Scientist: The target is Mediator of RNA polymerase II transcription subunit 22 from Lipomycetaceae: MSTITPNPIQQSQQRIITINQRINEAANTIVSDYTSIVALAPVAGKDRTTTATETYEIEFHATSIVRAIEDLLMVSRSLKESWILGQVASSFQMNDERA

The starting nanobody is: QLQLVESGGGLVQAGGSLRLSCTASGRTIEMGWFRQGPGKEREFVASIHMVNGSTYYADSVKGRFTISRDNAKNTLYLQMNSLKSEDTAVYYCAKALKVTERLGVIYYYGVDVWGKGTRVTVSS

Backbone model:
């Protein structure tokens, strides 16, 4: 008789999809923010008001990069924890079968 | 200060095409199109990063609208194909600080400069 339970493989696959989406979006944010900062770098002939606005925008993008990196670090921690837990579970199953 | 001037609006039959243009008076990095239909709130249509060419589209226009740019002219374009009556709106060019996507949802920040708008009417 088959069991009707939550499918651990499907849950794991959905978690992987979500993690990959977070990684891709964070990387895209970092690249876009960096590109914007480089494009805002000093441009001769600008008035003071325009330069002040560009400085604020550079700071915004820099802060956005930091936030994206923090998200990637959290994702990295989550992946490391999953890998460690998976290794412990596999070792337990192998030992149990050997007995 | 930065000014945005739209053009290209008009009357077109359903299924037809229009091309909108927006000329900026200075250099811009993130730009996009928004629209406001009768009795509706202004909504995001499409955006482009003027430097690296990255684009975002609202789900309602994906596959029908194409945003592009000409950096030499500081000009933004919106090619609108397969127009529907639901596309009837005033279309606004805008400068954004940032446009991004998170879990399939588009977010835009710091939209601080708007054009006057150009009216697009799609007849039955």
């Amino acid at each position: 008789m088959s069991t009707i339970t939550p499918n651990p493989i499907q849950q794991s696959q959905q978690r992987i999809i979500t993690i990959n989406q977070r990684i891709n979006e964070a990387a895209n944010t970092i690249v876009s923010d960096y590109t914007s900062i480089v494009a805002l770098a000093p441009v001769a002939g600008k008035d003071r008001t325009t330069t002040a606005t560009e400085t604020y925008e550079i700071e915004f993008h820099a802060t956005s990069i930091v936030r994206a990196i923090e998200d990637l670090l959290m994702v990295s921690r989550s992946l490391k924890e999953s890998w460690i837990l998976g290794q412990v579970a596999s070792s337990f199953q192998m030992n149990d079968e050997r007995a | 200060q930065l000014q945005l001037v739209e053009s290209g609006g008009g009357l077109v039959q359903a299924g037809g095409s229009l091309r909108l243009s927006c000329t900026a008076s200075g250099r811009t990095i993130e730009m996009g199109w928004f629209r406001q239909g009768p009795g509706k709130e202004r909504e995001f249509v499409a955006s482009i990063h003027m430097v690296n060419g990255s684009t975002y589209y609202a789900d309602s226009v994906k596959g029908r609208f194409t945003i592009s740019r000409d950096n030499a002219k500081n000009t933004l374009y919106l090619q609108m194909n397969s127009l529907k009556s639901e596309d009837t709106a005033v279309y606004y060019c805008a400068k954004a600080l940032k446009v991004t996507e998170r879990l399939g949802v588009i977010y835009y920040y710091g939209v601080d400069v708007w054009g006057k708008g150009t009216r697009v009417t799609v007849s039955s």

How does it sit?

Colleague: It lies against a helical surface. Binder Ile29 rests on target Ser36, Ala39 and Leu40, binder Leu97 and Tyr109 meet target Phe60, and binder Lys98 forms a salt bridge with target Asp33. Numbering is sequential along each chain, not an antibody scheme. All structures and outcomes here are computed, not measured.

Scientist: Does binding rise after V51I, L103G and V105T?

Colleague: Yes, predicted binding rises, making this mutant the current lead. Binder Ile51 still touches target Thr35, while binder Gly103 loses leucine's contact with target Gln21. New hydrogen bonds join binder Glu30 to target Ser32 and the binder's Gly104 backbone to target Glu25. Binder position 105 makes no steady contact either way, and no substitution can take sole credit.

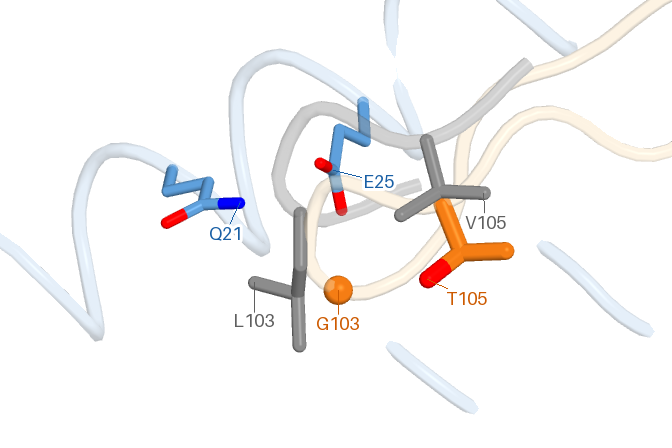
L103G and V105T near target Gln21 and Glu25, with old side chains gray, new ones orange and target residues blue. Here and below, any dashes link polar atoms that lie close in one sampled model; a bond that most other predictions lack is treated as absent in the text.

Scientist: Is G103R better, worse or the same as the current lead?

Colleague: Worse, by prediction. The backbone hydrogen bond to target Glu25 survives, but the arginine approaches target Arg22, possibly repelling it. Binder Arg102 also loses a salt bridge to target Asp71.

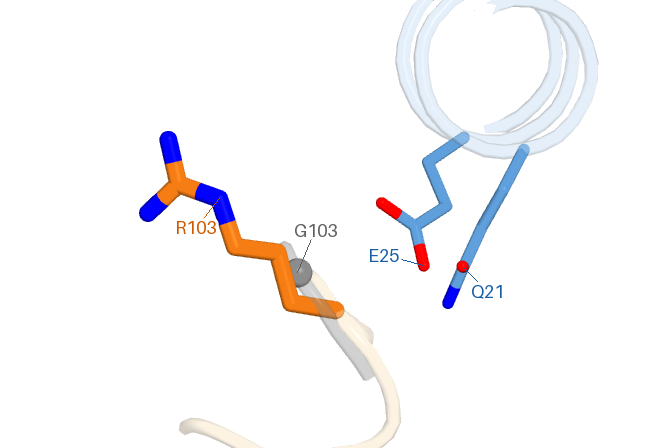
G103R near target Gln21 and Glu25.

Scientist: Does K98R strengthen binding?

Colleague: No, predicted binding gets far weaker. Lysine pairs with target Asp33 and fits against Phe60 and Ser64. Arginine keeps the charge but yields no reliable pose, so its broader tip may not fit.

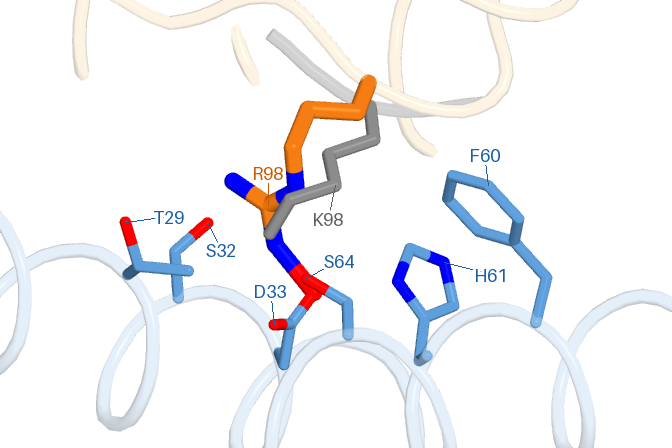
K98R among target Asp33, Phe60 and Ser64.

Scientist: Does binding rise after E101K?

Colleague: Yes, it is predicted to rise, and the substitution is kept. Glutamate lies against target Glu25, acid beside acid. Lysine only grazes target Glu25 and Thr29, but plausibly replaces repulsion with attraction.

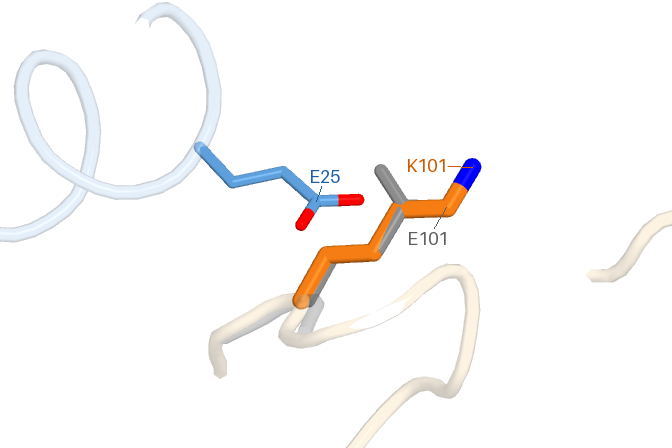
E101K beside target Glu25.

Scientist: On this lead, is G103R better, worse or the same?

Colleague: Better, by prediction, and it carries forward. Arginine again retains the backbone bond to target Glu25 and sits near Arg22, while binder Lys98 gains packing against target Asp33. Only E101K separates the two backgrounds, so the effect appears to depend on that neighbor, though the contacts don't show why.

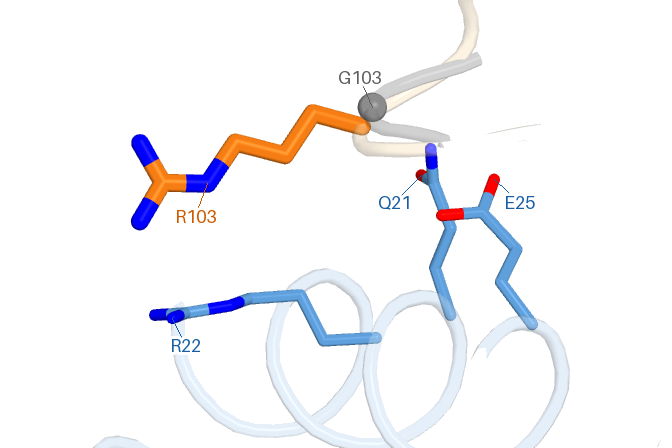
G103R near target Gln21, Arg22 and Glu25.

Scientist: Do H49Q, K101H and R103W strengthen binding?

Colleague: No, modelled binding gets far weaker, with no dependable pose. In the lead, binder His49 hydrogen-bonds to target Ser36, and binder Lys101 and Arg103 both contact target Glu25. The blame cannot be divided.

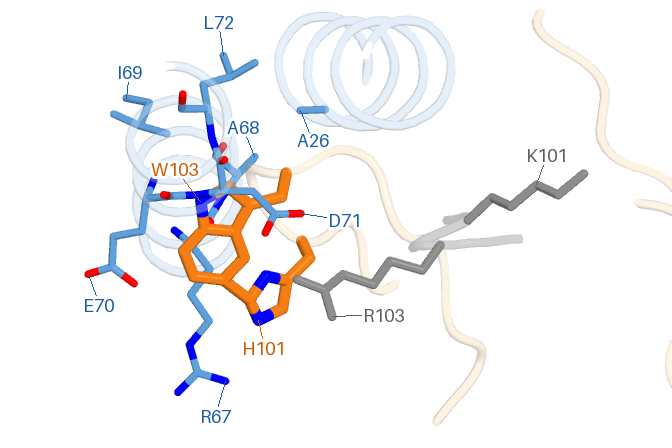
R103W and K101H overlaid on the lead's pose, with target Arg67, Glu70 and Asp71.

Scientist: Does binding rise after K98S?

Colleague: No, predicted binding falls sharply. The short, neutral serine loses the salt bridge to target Asp33 and hydrogen-bonds to target Glu57 and His61 instead. The pose shifts, taking binder Leu97 off target Glu57 and Phe60.

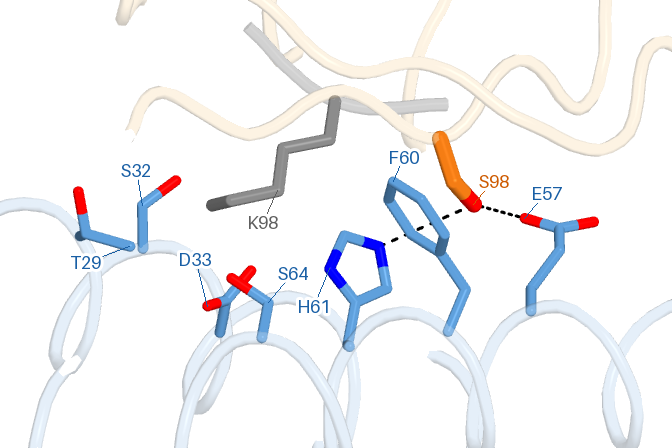
K98S with target Asp33, Glu57, Phe60 and His61.

Scientist: How does E30D compare with the current lead?

Colleague: Far worse, by prediction. Glutamate hydrogen-bonds to target Ser32, whereas aspartate merely brushes target Ser36. The charge is unchanged, so being one carbon shorter probably matters.

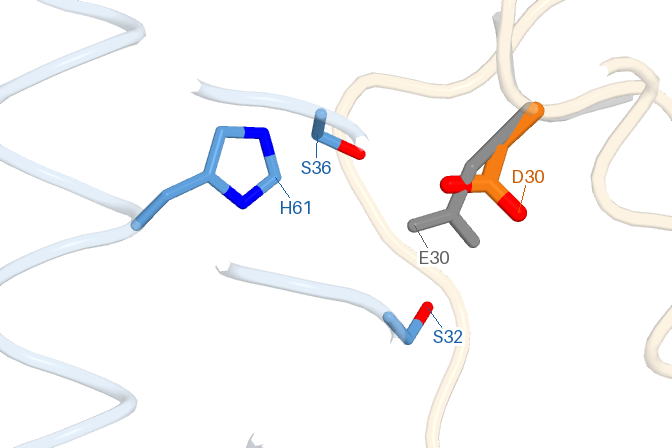
E30D near target Ser32, Ser36 and His61.

Scientist: Do E30N, L97H and K98T strengthen binding?

Colleague: No, computed binding gets far weaker, and the mutant cannot be placed reliably. The replaced residues supply a hydrogen bond to target Ser32, packing against Phe60 and His61, and the bridge to Asp33. Losing any of these could contribute.

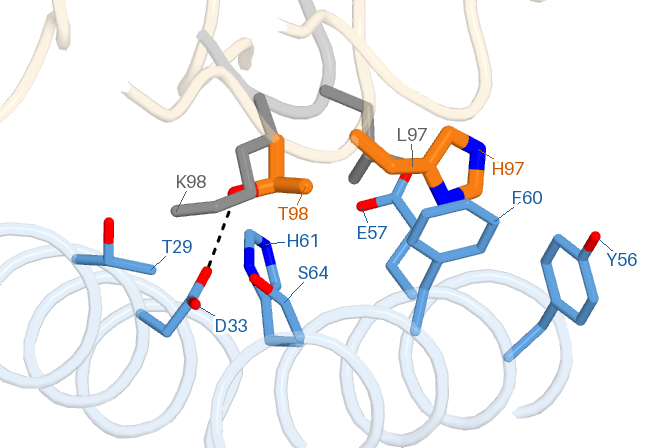
K98T and L97H with target Asp33, Glu57, Phe60 and His61.

Scientist: Does binding rise after S54I?

Colleague: Yes, predicted binding rises, and this becomes the current lead. Serine has no lasting contact, while isoleucine nestles against target Asn28 and Val31, probably burying more nonpolar surface. Binder His49 and Asn52 also gain hydrogen bonds to target Ser32.

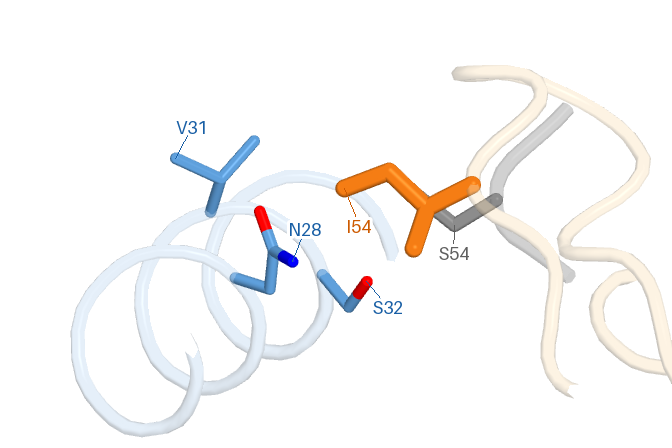
S54I beside target Asn28, Val31 and Ser32.

Scientist: Is G104R better, worse or the same?

Colleague: About the same, by prediction, so glycine stays. Both residues bond to target Glu25 through the backbone, and arginine's side chain adds no steady contact.

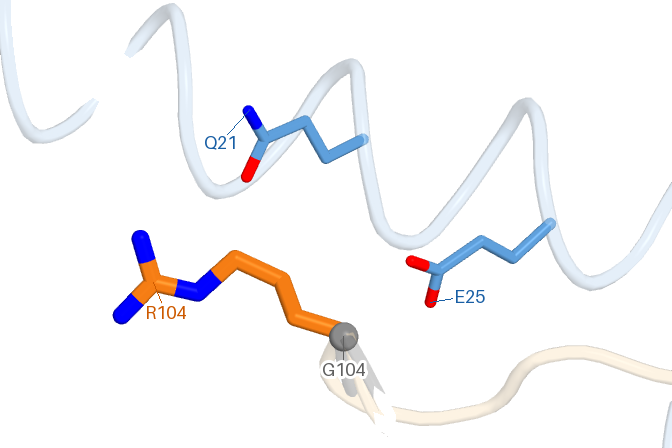
G104R near target Gln21 and Glu25.

Scientist: Do N52T, I54S and K101E strengthen binding?

Colleague: No, predicted binding gets far weaker. Binder Thr52 lacks asparagine's hydrogen bonds to target Ser32 and Thr35, Ser54 leaves target Asn28 and Val31, and Glu101 puts an acid back beside target Glu25. Two of these undo earlier gains, but their shares are unresolved.

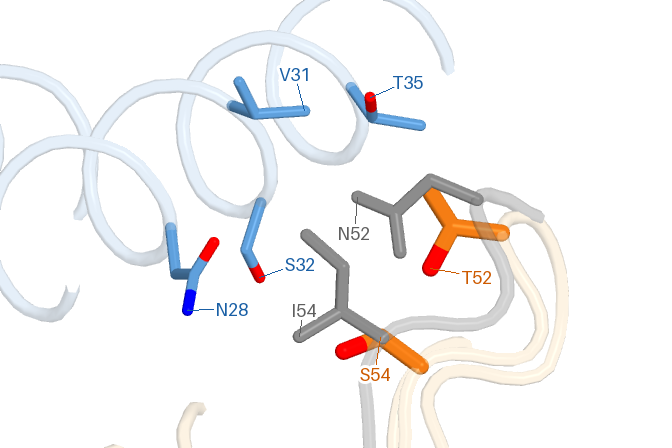
N52T and I54S with target Asn28, Val31, Ser32 and Thr35.

Scientist: Does binding rise after N52T, K98S and R102S?

Colleague: No, modelled binding drops steeply. Binder Asn52's hydrogen bonds vanish, along with the salt bridges from Lys98 to target Asp33 and from Arg102 to target Asp71. Binder Leu97 also loses its packing. This mutant isolates no single cause.

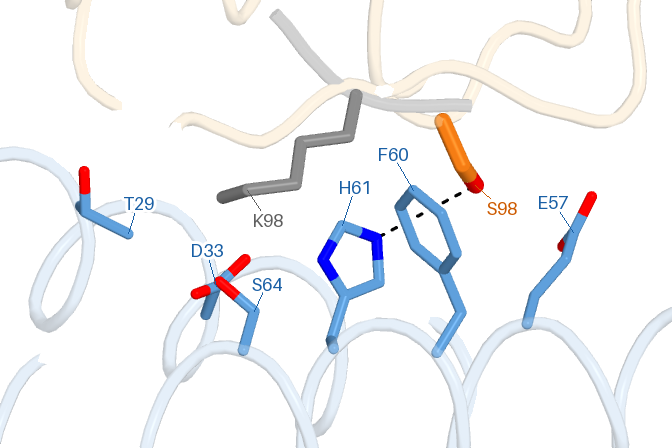
K98S with target Asp33, Phe60, His61 and Ser64.

Scientist: Is K101N better, worse or the same as the current lead?

Colleague: Far worse, by prediction. Lysine rests against target Glu25, while the asparagine mutant has no trustworthy pose. Asparagine is shorter and neutral, so merely avoiding an acid here seems insufficient, and lysine's positive charge or reach probably matters.

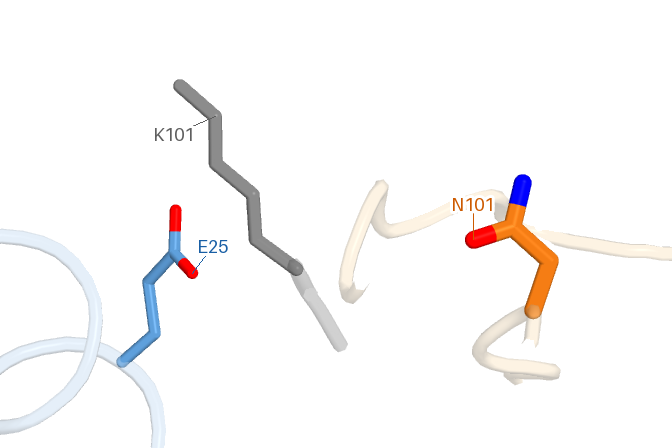
K101N overlaid on the lead's pose, beside target Glu25.

Scientist: Does K98S alone strengthen binding on this lead?

Colleague: No, predicted binding stays about the same, and lysine is kept. Serine holds contact with target Phe60 but loses Asp33 and Ser64. Its earlier heavy cost comes without binder Ile54, which may steady the interface. This also suggests that the drop with N52T, K98S and R102S involves at least one of the other two substitutions.

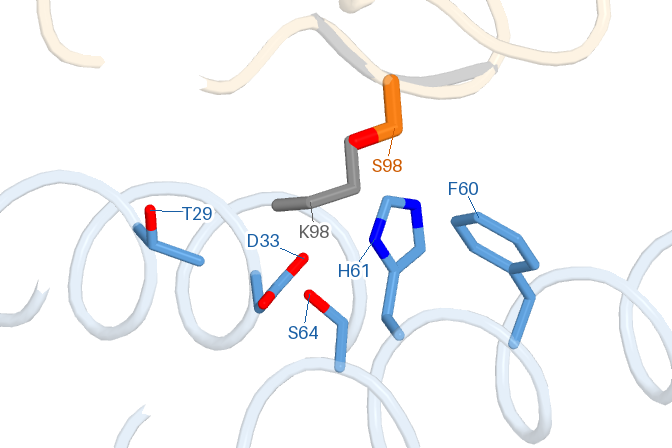
K98S with target Asp33, Phe60, His61 and Ser64.

Scientist: Does binding rise after E30F?

Colleague: No, it is predicted to fall. On this lead, glutamate only skims target Ser36 and His61, and phenylalanine does little more, also brushing Ser32. Binder Asn52 loses its hydrogen bond to target Thr35, and binder Lys98 its packing against target Ser64, so the bulky ring may unsettle other contacts without adding a firm one.

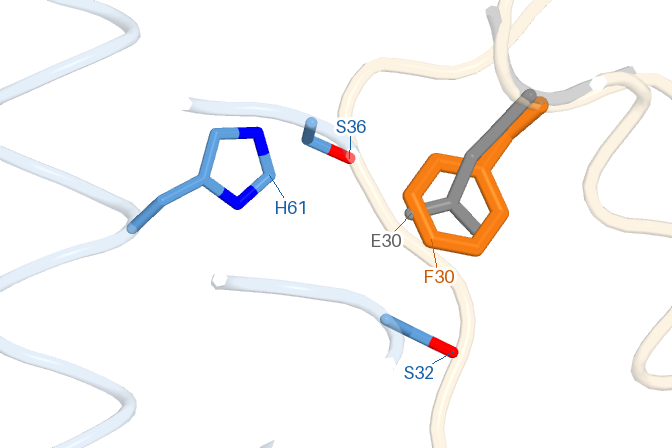
E30F near target Ser32, Ser36 and His61.

Scientist: Which design comes out best overall?

Colleague: The lead carrying V51I, S54I, E101K, L103R and V105T. It is predicted to bind far better than the start, with a confidently modelled interface. Its sequence is: QLQLVESGGGLVQAGGSLRLSCTASGRTIEMGWFRQGPGKEREFVASIHMINGITYYADSVKGRFTISRDNAKNTLYLQMNSLKSEDTAVYYCAKALKVTKRRGTIYYYGVDVWGKGTRVTVSS

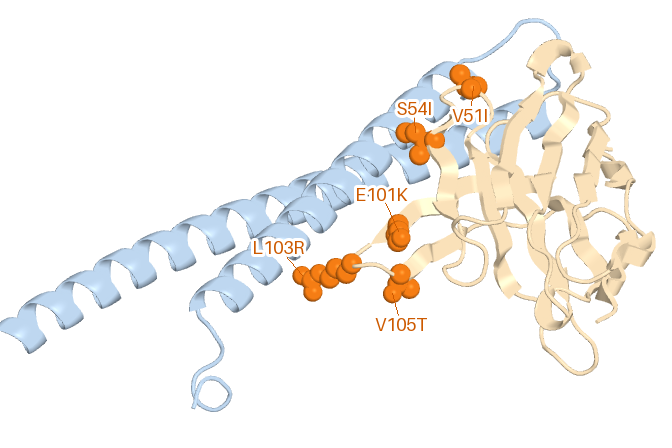
The whole final complex, with the target pale blue, the binder pale orange and side chains that differ from the start as orange spheres.

Scientist: What does this target want from a binder?

Colleague: The predictions favor a long, positive side chain at binder position 101 beside target Glu25, and a nonpolar one such as isoleucine at 54 against target Asn28 and Val31. They favor lysine at 98, reaching target Asp33 and Phe60, although serine is tolerated once Ile54 is present. Glutamate is preferred at 30, and arginine at 103 helps only in the background with Lys101.

Around these, the modelled interface rests on nonpolar packing from binder Ile29, Ile51, Leu97 and Tyr109, hydrogen bonds from binder His49 and Asn52, and the bridge from binder Arg102 to target Asp71, though no mutant tests any of them alone. The predictions argue against an acid or asparagine at 101, arginine at 98, and either a shorter acid or a bulky ring at 30.